Target, ribosome-binding factor A from Entomospira: MNTRRQQRLASTIEQTIMLAISQGEIKDPRVKSEIVITEIDLARDMSQVKVYVGSYLSKDELERAVEGLNSASGLMRSILGRVLQTKQTPRPIFIMDERLKEGFYLGKKIVQANRAAGITEEDVKKAQAEGFGQE

Starting antibody Fv: VH: EVQLVESGGGLVKPGGSLKLSCAASGFTFSNYAMSWVRQSPEKRLEWVATIYGSGSQTYYPDSVKGRFTISRDNAKNTLYLQMSSLRSDDTAIYYCTRASLGSRAFDYWGQGTILTVSS VL: DIVVTQSPKFMSTSAGDRVSITCKARQDILSFLNWYQQKPGQSPKLLIYRASNRYTGVPDRFTGSGSGTDFTLTISSVQSEDVADYFCQQGFLYPFTFGAGTKLELK

Here is the predicted structure of the unmutated complex.
Amino acid sequence: MNTRRQQRLASTIEQTIMLAISQGEIKDPRVKSEIVITEIDLARDMSQVKVYVGSYLSKDELERAVEGLNSASGLMRSILGRVLQTKQTPRPIFIMDERLKEGFYLGKKIVQANRAAGITEEDVKKAQAEGFGQE
Amino acid sequence: EVQLVESGGGLVKPGGSLKLSCAASGFTFSNYAMSWVRQSPEKRLEWVATIYGSGSQTYYPDSVKGRFTISRDNAKNTLYLQMSSLRSDDTAIYYCTRASLGSRAFDYWGQGTILTVSS
Amino acid sequence: DIVVTQSPKFMSTSAGDRVSITCKARQDILSFLNWYQQKPGQSPKLLIYRASNRYTGVPDRFTGSGSGTDFTLTISSVQSEDVADYFCQQGFLYPFTFGAGTKLELK
């Protein structure tokens, strides 16, 4: 199976899982609809798919949601099986993505440098303010 | 402090190619999905590409699929956009953006770099 | 593709007024709707995430509401620094899509 096919399958898996969680198909009360996928890793042999999840929920709530998702892994695999047109349906494994918590809630930021390509800061600011002219 | 600094924009003829770069600092780059978003001369925003933190997965809209390639070098904290088969409607400000946790919003934006595709 | 339709395109108002901008998605996107503000000469910045949550540093006069397909950004008392373009964006499914924008001006 080539890498492009695996990437397309992973995309379908991700969107199917997002829909299932968001639409309340997983009845475990620990599973919250605010969960999003932040990383996905489909095994080359299609035996499993690691699904990293994040949320603005508290760490405790997210940990419980991950436990609920993994306890519903069989149901989730069944949902995937109805959508995927493959010989093997991968087993989803849900993992809390703790790496994305740092420095997260910032307001503004600044700083740019387009000087190397001859693009000036003023050129960008003019385009942002007016859009491009009719040249 | 999070900083995203784009470079590599310029003037290109139709059918040409150009590679944009975005230097990232102030956060653990490899932990975050990164995206490119462009703004047309009419000020319309269009999402252009996303790459996950590990580089394992990429996404594109149909308007650029097959012509644009997003990539990252986590050792250099740098995001790239390789563009080919450029058209006049690719003319825009290109922003480097970071994905937010839990909402798939773009919580940090660079100042942008301009691509102009013109005869 | 999940089209999001934003209205109005233009809004002219007086300082202190209450204004509302709407964003309508073609399909249910739950609460995965974000709002951005872009002041002249600046990059967009995140204003509201997940329909109703103010991003850090955003004044209390900005309020997001709605779920499903219908979303509203309300500014309870417009200030001069609120002159900007405002955009909504759905983050539910790829491809992520933006509204066409609303330009807010003061009289």
């Amino acid at each position: 199976m080539n890498t492009r096919r695996q990437q397309r399958l992973a995309s379908t898996i991700e969107q199917t899982i997002m829909l299932a969680i968001s639409q309340g198909e997983i009845k475990d009360p620990r599973v919250k609809s605010e969960i999003v996928i932040t990383e996905i890793d489909l095994a080359r042999d299609m035996s499993q798919v690691k699904v990293y999840v994040g949320s603005y929920l508290s760490k405790d709530e997210l940990e419980r949601a991950v436990e609920g998702l993994n306890s519903a892994s069989g149901l989730m695999r069944s949902i995937l099986g109805r959508v995927l047109q493959t010989k093997q349906t991968p087993r989803p494994i849900f993992i809390m993505d703790e790496r994305l918590k740092e420095g997260f809630y910032l307001g503004k930021k600044i700083v740019q440098a387009n000087r190397a390509a001859g693009i000036t800061e003023e050129d960008v600011k003019k385009a942002q303010a007016e859009g491009f002219g009719q040249e | 402090e999070v900083q995203l600094v784009e470079s590599g924009g310029g003037l290109v003829k139709p059918g040409g190619s150009l590679k944009l770069s975005c230097a990232a600092s102030g956060f653990t780059f490899s932990n975050y999905a990164m995206s490119w978003v462009r703004q047309s001369p009419e000020k319309r925003l269009e999402w252009v590409a996303t790459i996950y933190g590990s580089g394992s997965q990429t996404y594109y809209p149909d308007s650029v699929k097959g012509r644009f390639t997003i990539s990252r070098d986590n050792a250099k904290n740098t995001l790239y956009l390789q563009m080919s088969s450029l058209r006049s409607d690719d003319t825009a400000i290109y922003y480097c953006t970071r994905a937010s946790l839990g909402s798939r919003a773009f919580d940090y934006w660079g100042q942008g770099t301009i691509l102009t595709v013109s005869s | 593709d999940i089209v999001v339709t934003q209205s109005p395109k233009f809004m002219s108002t007086s300082a202190g007024d209450r204004v509302s901008i709407t964003c309508k998605a073609r399909q249910d996107i739950l609460s995965f709707l974000n709002w951005y503000q872009q002041k002249p000469g600046q990059s967009p910045k995140l204003l509201i995430y997940r329909a109703s949550n103010r991003y850090t540093g955003v004044p209390d006069r900005f309020t997001g509401s709605g779920s499903g397909t219908d979303f509203t950004l309300t500014i309870s008392s417009v200030q001069s620094e609120d002159v900007a373009d405002y955009f909504c964006q759905q983050g539910f499914l790829y491809p992520f899509t933006f509204g066409a924008g609303t330009k807010l001006e003061l009289k």

The site spanned a target helix carrying E14, Q15, M18, L19 and S22, the stretch from E34 to I40, and loop residues Y56 and L100. Binder residues are prefixed H: (heavy) or L: (light) and numbered sequentially along each chain; unprefixed residues are the target's. All structures and outcomes were computed, not measured, and real binding may differ. Each mutant was built on and compared with the incumbent, the best design so far.

## Mutant 1

H:T58A (CDR-H2) was combined with H:L101S and H:Y108H (CDR-H3). H:T58 had grazed Q7, H:L101 had met L100 and hydrogen-bonded to Y56 through its backbone, and H:Y108 had rested against K109. When these were introduced, the predicted complex was weaker. The binder moved, H:S101 kept L100 but lost the Y56 bond, and H:H108 had no lasting contact. The smaller side chains may have buried less surface.

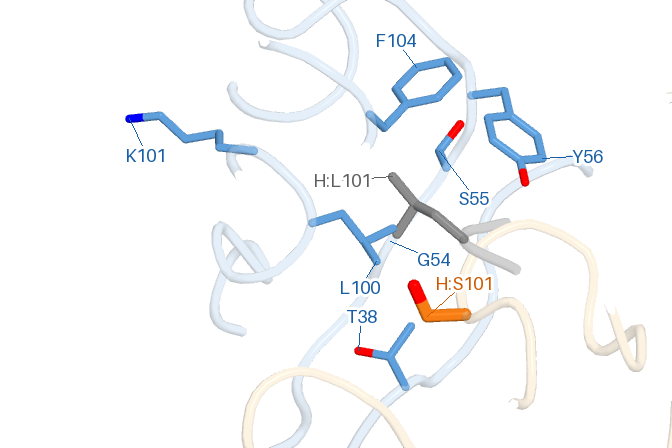
H:L101S near Y56 and L100, with the old side chain gray, the new one orange and target residues blue. Only one of the repeated predictions is pictured each time, with dashes for its possible hydrogen bonds; only those that persist from model to model count as bonds in the text.

## Mutant 2

H:Y52K (CDR-H2) came with L:L30T (CDR-L1) and L:F92L (CDR-L3). H:Y52 had hydrogen-bonded to E14 and lain across T38, E39 and I40; L:L30 had touched S22, and L:F92 both L19 and S22. All told, this variant was predicted to bind more strongly, and it became the incumbent. H:K52 formed a salt bridge with E14, L:T30 kept S22, L:L92 made only light contact, and L:Y94 settled against Q15. Pairing a positive charge with E14 plausibly helped, although no substitution was isolated.

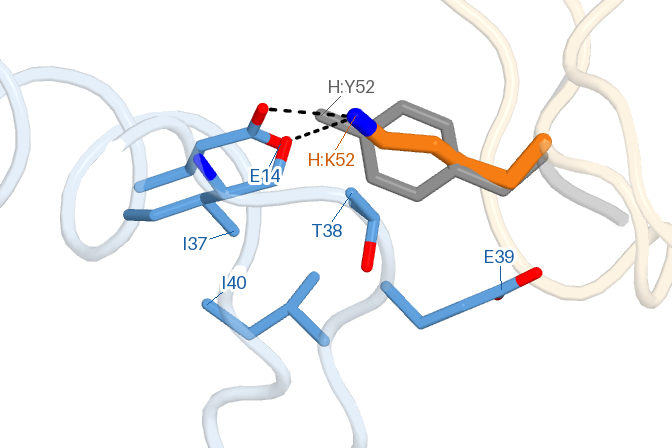
H:Y52K with E14, T38, E39 and I40.

## Mutant 3

H:G102I (CDR-H3), L:T56I (CDR-L2) and L:L93F (CDR-L3) were made together. H:G102 had skimmed the surface around V36, Y56 and L100, L:T56 had brushed G107, and L:L93 had contacted Q15 and L19. Placed in the incumbent, the set seemed unfavorable to predicted binding. H:I102 pressed against G54 to Y56 and L100, L:I56 reached I110, and L:F93 kept only L19. The added bulk may have pushed the binder into its new, apparently poorer position.

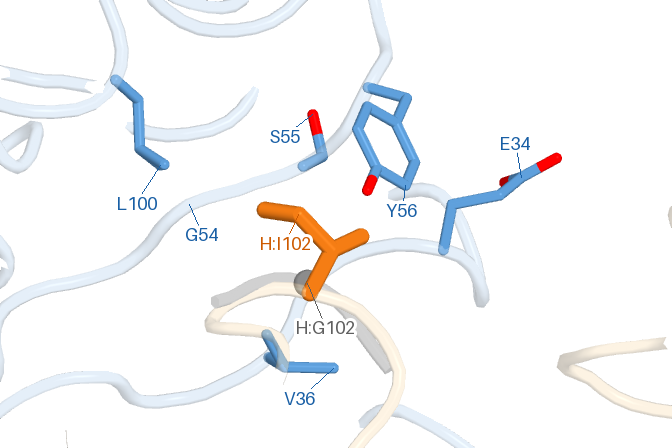
H:G102I near V36, Y56 and L100, with the old binder overlaid on the new pose.

## Mutant 4

H:Q57N shortened a CDR-H2 side chain that had rested against Q7 and I40. With it, the modelled complex was about as tight as before, and the incumbent stayed. The binder shifted, and H:N57 only grazed Q7, A10 and I40, suggesting that close packing here mattered little.

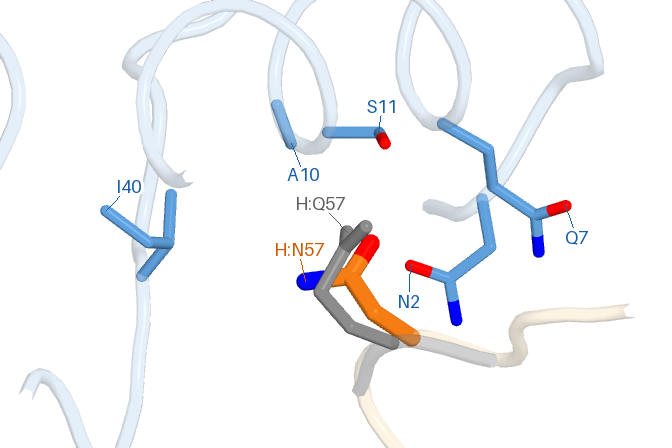
H:Q57N with Q7, A10 and I40.

## Mutant 5

H:K52Y and L:L92F restored starting residues, alongside L:Y94R in CDR-L3. H:K52 had paired with E14, L:L92 had brushed M18, L19 and S22, and L:Y94 had lain against Q15 with a backbone hydrogen bond to it. Overall, the variant was predicted to bind far more weakly. In a shifted complex, H:Y52 hydrogen-bonded to E14, L:F92 met M18 and L19, and L:R94 left Q15 for a salt bridge with E14. That bridge apparently could not make up for the lost lysine pairing and Q15 contacts.

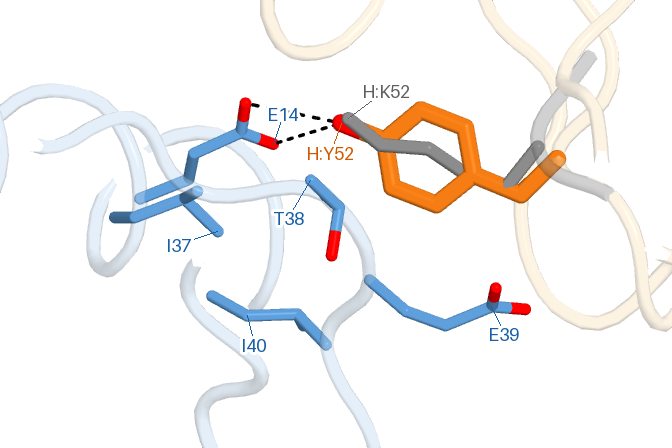
H:K52Y with E14, T38 and E39.

## Mutant 6

H:K52N and H:Y59N (CDR-H2) accompanied H:L101Y. H:K52 had bridged to E14, H:Y59 had hydrogen-bonded to E14 and touched S11, and H:L101 had met L100. In the incumbent, these appeared highly unfavorable to computed binding. Neither asparagine bonded to E14, although H:N59 did to S11, and H:Y101 sat only loosely by L100. The binder moved, and the H:G53 and H:S54 backbone bonds to E39 disappeared. L:Y94 picked up E14, but asparagine was probably too short to preserve the CDR-H2 network.

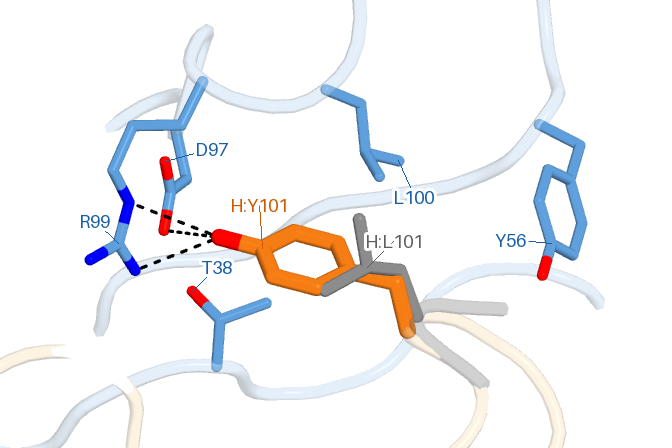
H:L101Y near Y56, R99 and L100, with the old binder overlaid on the new pose.

## Mutant 7

H:S56K replaced a CDR-H2 serine in light contact with Q7, E39 and I40. When it was introduced, the predicted complex was tighter, and the lysine was carried forward. H:K56 merely brushed Q7, so direct contacts did not explain the gain. Longer-range attraction to the acidic E39 and E14 was one possibility.

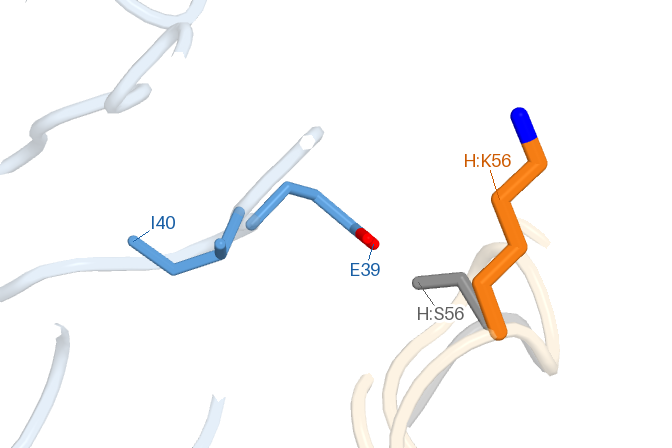
H:S56K near E39 and I40.

## Mutant 8

L:T30G, L:L93M and L:Y94G altered residues that had contacted S22, Q15 with L19, and Q15, respectively. Taken together, they gave a variant expected to bind far more weakly. L:G30 lost its contact, L:M93 kept only Q15, and L:G94 hardly reached it. The binder shifted, gaining some heavy-chain packing but losing the H:N31 bond to E102. The glycines probably stripped away packing and loosened the loops facing the helix.

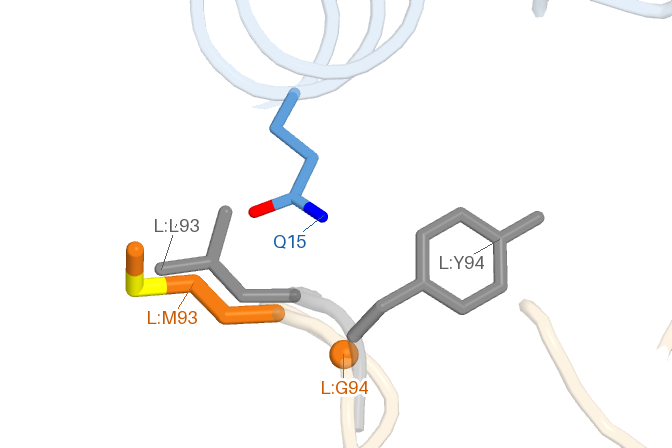
L:L93M and L:Y94G beside Q15, with the old binder overlaid on the new pose.

## Mutant 9

L:Y94F removed the hydroxyl from a ring that had lain against Q15. It seemed inconsequential for predicted binding and was not kept. L:F94 preserved both the packing and the backbone hydrogen bond to Q15, so the hydroxyl appeared dispensable.

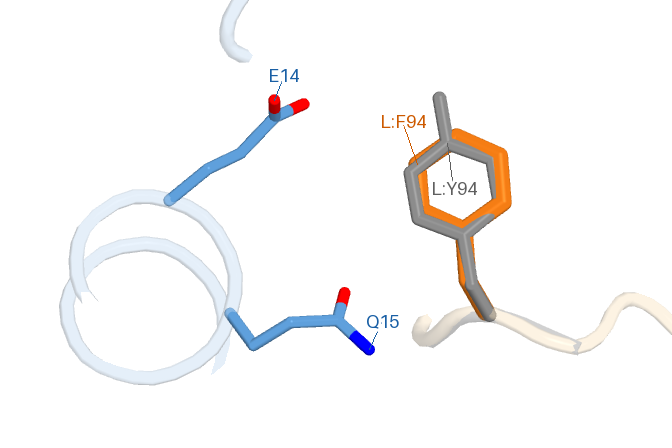
L:Y94F near E14 and Q15, with the old binder overlaid on the new pose.

## Mutant 10

H:Y108F was joined by L:N53S (CDR-L2) and L:L93Y. H:Y108 had hydrogen-bonded to the L106 backbone and touched I110, L:N53 had grazed Y56, and L:L93 had met Q15 and L19. With these in place, the modelled complex was weaker. H:F108 lost the bond, L:S53 fell out of contact, and L:Y93 kept only L19. Nearby, L:R50 let go of E34 and Y56. Any of these losses could have contributed.

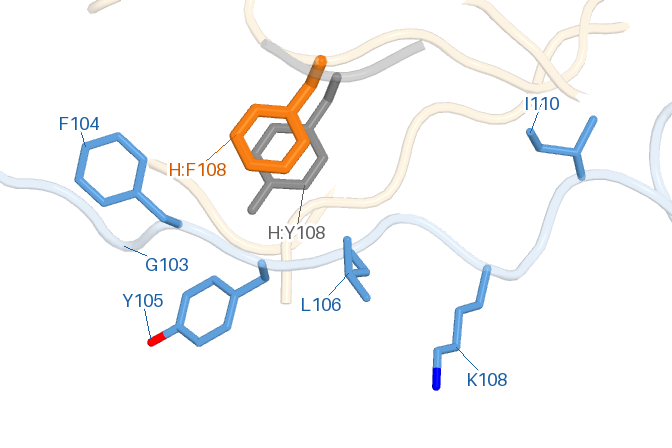
H:Y108F with Y105, L106 and I110.

## Mutant 11

L:F32N exchanged a CDR-L1 ring that had covered M18 and V36 for a small amide. All told, the variant was predicted to bind more weakly. L:N32 only brushed S22, and the binder moved, losing heavy-chain contacts too. This lone substitution suggested that the hydrophobic M18 and V36 patch needed a large nonpolar partner.

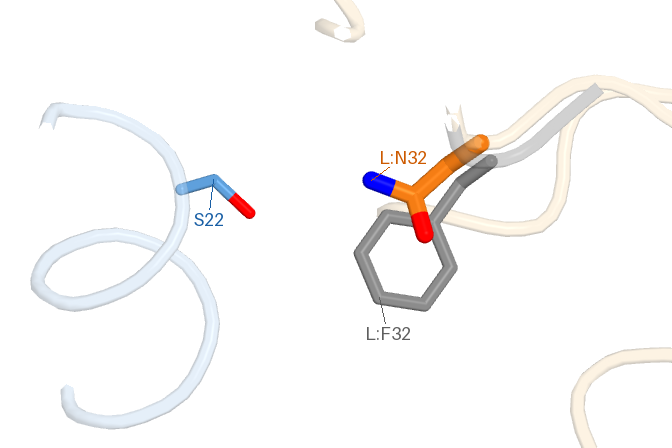
L:F32N near S22, with the old binder overlaid on the new pose.

## Mutant 12

H:G53A (CDR-H2) was combined with H:L101M and H:S103T (CDR-H3). The H:G53 backbone had hydrogen-bonded to E39, H:L101 had met L100, and H:S103 had lacked a stable partner. The set seemed favorable to predicted binding and gave the new incumbent. H:A53 lost the E39 bond, H:M101 kept L100, and H:T103 gained contact with Y56. The binder shifted, shedding framework contacts with Q128 and F132. Threonine's extra methyl may have improved the fit at Y56, but its share was not isolated.

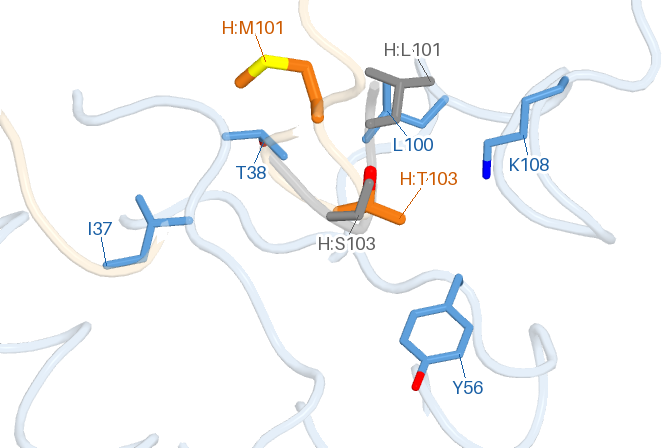
H:L101M and H:S103T with Y56 and L100, with the old binder overlaid on the new pose.

## Mutant 13

L:Y55F changed a CDR-L2 residue with no persistent target contact. When it was introduced, the predicted complex was essentially no tighter or weaker, and the incumbent stayed. The binder moved, but L:F55 likewise had no partner, consistent with a position outside the interface.

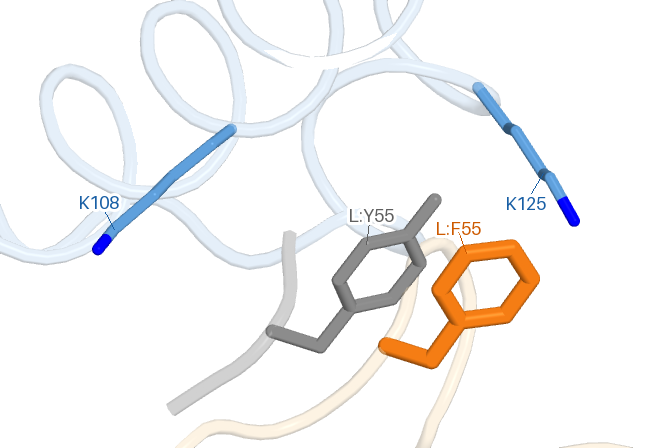
L:Y55F with K108 and K125.

## Mutant 14

L:T30N, L:R50F (CDR-L2) and L:L92A came together. L:T30 had touched S22, L:R50 had hydrogen-bonded to the S33 and E34 backbone while lying against Y56, and L:L92 had skimmed M18, L19 and S22. Overall, the variant was expected to bind more weakly. In a shifted complex, L:N30 added hydrogen bonds to S22 and S33, L:F50 lay against E34 and Y56, and L:A92 just reached M18. Phenylalanine could not replace arginine's hydrogen bonds, which may have outweighed the gains.

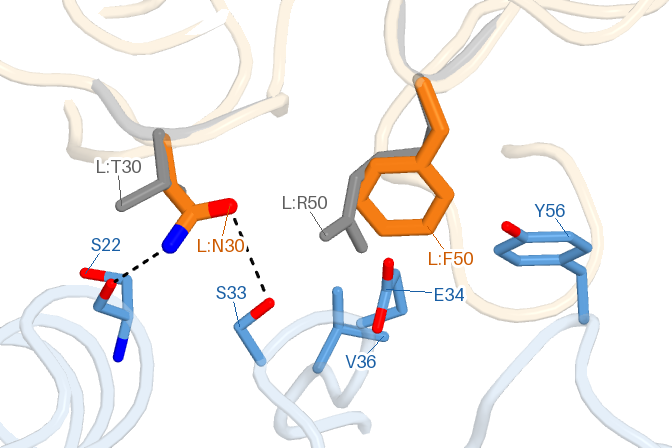
L:R50F and L:T30N with S22, S33, E34 and Y56, with the old binder overlaid on the new pose.

## Mutant 15

H:R104F (CDR-H3) accompanied L:T30G and L:Y55H. H:R104 had formed a salt bridge with E14 and lain along M18 and V36; L:T30 had touched S22, while L:Y55 had no partner. In the incumbent, these appeared unfavorable to computed binding. The binder moved, H:F104 kept only V36, and neither new light-chain residue held the target. Losing the salt bridge was a likely cost, possibly along with S22.

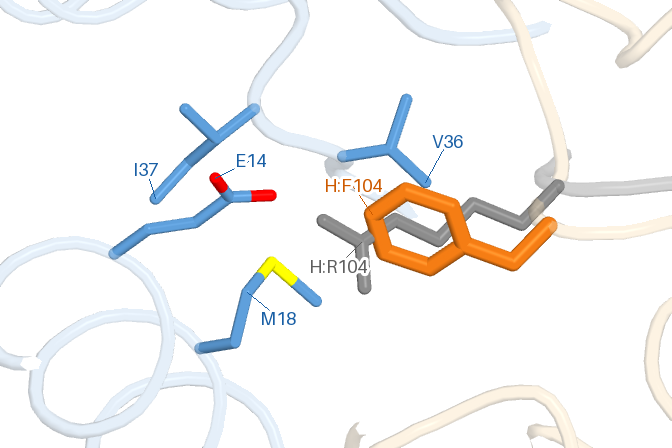
H:R104F with E14, M18 and V36.

## Mutant 16

H:R104F was paired with H:G26I (CDR-H1) and H:Y108T. Of the old residues, only H:R104 had steady partners in this incumbent: E14, M18 and V36. With these substitutions, the modelled complex was weaker. H:F104 only grazed E14, the other two remained out of contact, and the shifted binder lost the H:Q57 bond to the I40 backbone. The same direction with different companions strengthened the case for arginine.

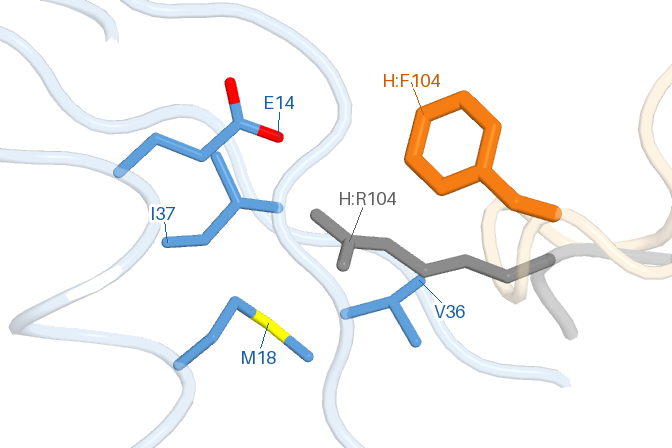
H:R104F near E14, M18 and V36.

## Mutant 17

H:T103A was made with L:N53L and L:L92K. H:T103 had rested against Y56, L:N53 had brushed it, and L:L92 had skimmed M18, L19 and S22. All told, this variant was predicted to bind far more weakly. H:A103 lost Y56, L:L53 still only brushed it, and L:K92 met L19, while L:T30 left S22 as the binder moved. Lost packing and a charge beside hydrophobic L19 may both have hurt.

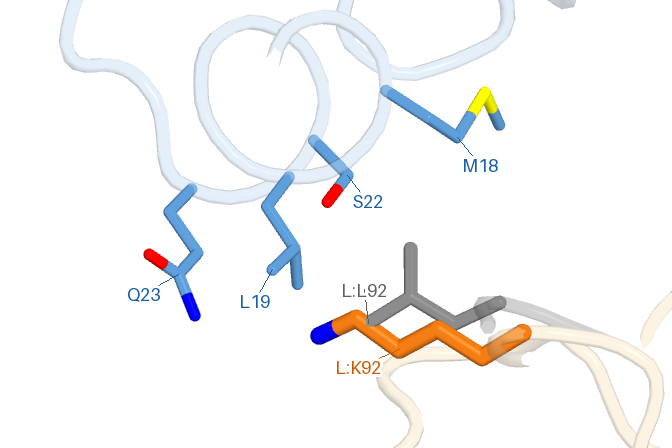
L:L92K with M18, L19, S22 and Q23.

## Overall best design

Mutant 12 was the best design: VH: EVQLVESGGGLVKPGGSLKLSCAASGFTFSNYAMSWVRQSPEKRLEWVATIKASGKQTYYPDSVKGRFTISRDNAKNTLYLQMSSLRSDDTAIYYCTRASMGTRAFDYWGQGTILTVSS VL: DIVVTQSPKFMSTSAGDRVSITCKARQDITSFLNWYQQKPGQSPKLLIYRASNRYTGVPDRFTGSGSGTDFTLTISSVQSEDVADYFCQQGLLYPFTFGAGTKLELK

It carried H:Y52K, H:G53A, H:S56K, H:L101M, H:S103T, L:L30T and L:F92L. It was predicted to bind far better than the start, with a confidently modelled interface.

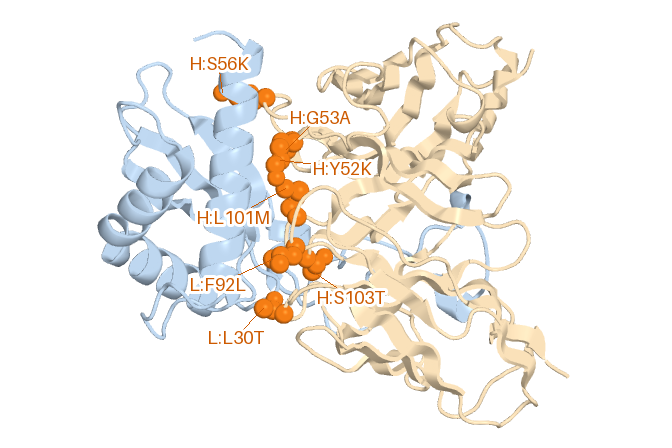
The final complex, with the target pale blue, the binder pale orange and side chains differing from the start as orange spheres.

## What the target wanted

The predictions favored positive side chains around E14, with H:K52 and H:R104 forming salt bridges and H:Y59 adding a hydrogen bond. H:S54 bonded to E39, and lysine at H:56 helped without an evident direct partner. M18 and V36 favored a large hydrophobic cover at L:32, and Q15 an aromatic ring at L:94, either tyrosine or phenylalanine, beside L:L93. The best design also placed nonpolar H:M101 against L100, small H:T103 against Y56 and L:T30 against S22, while L:R50 donated hydrogen bonds to the S33 and E34 backbone.

The predictions argued against a small polar residue at L:32 and, on evidence from combined substitutions only, against removing the charges at H:52, H:104 or L:50. With the same caveat, they disfavored glycine at L:30 or L:94, bulk at H:102, aromatics at L:93 and lysine at L:92. Framework contacts with Q128 and F132 appeared expendable.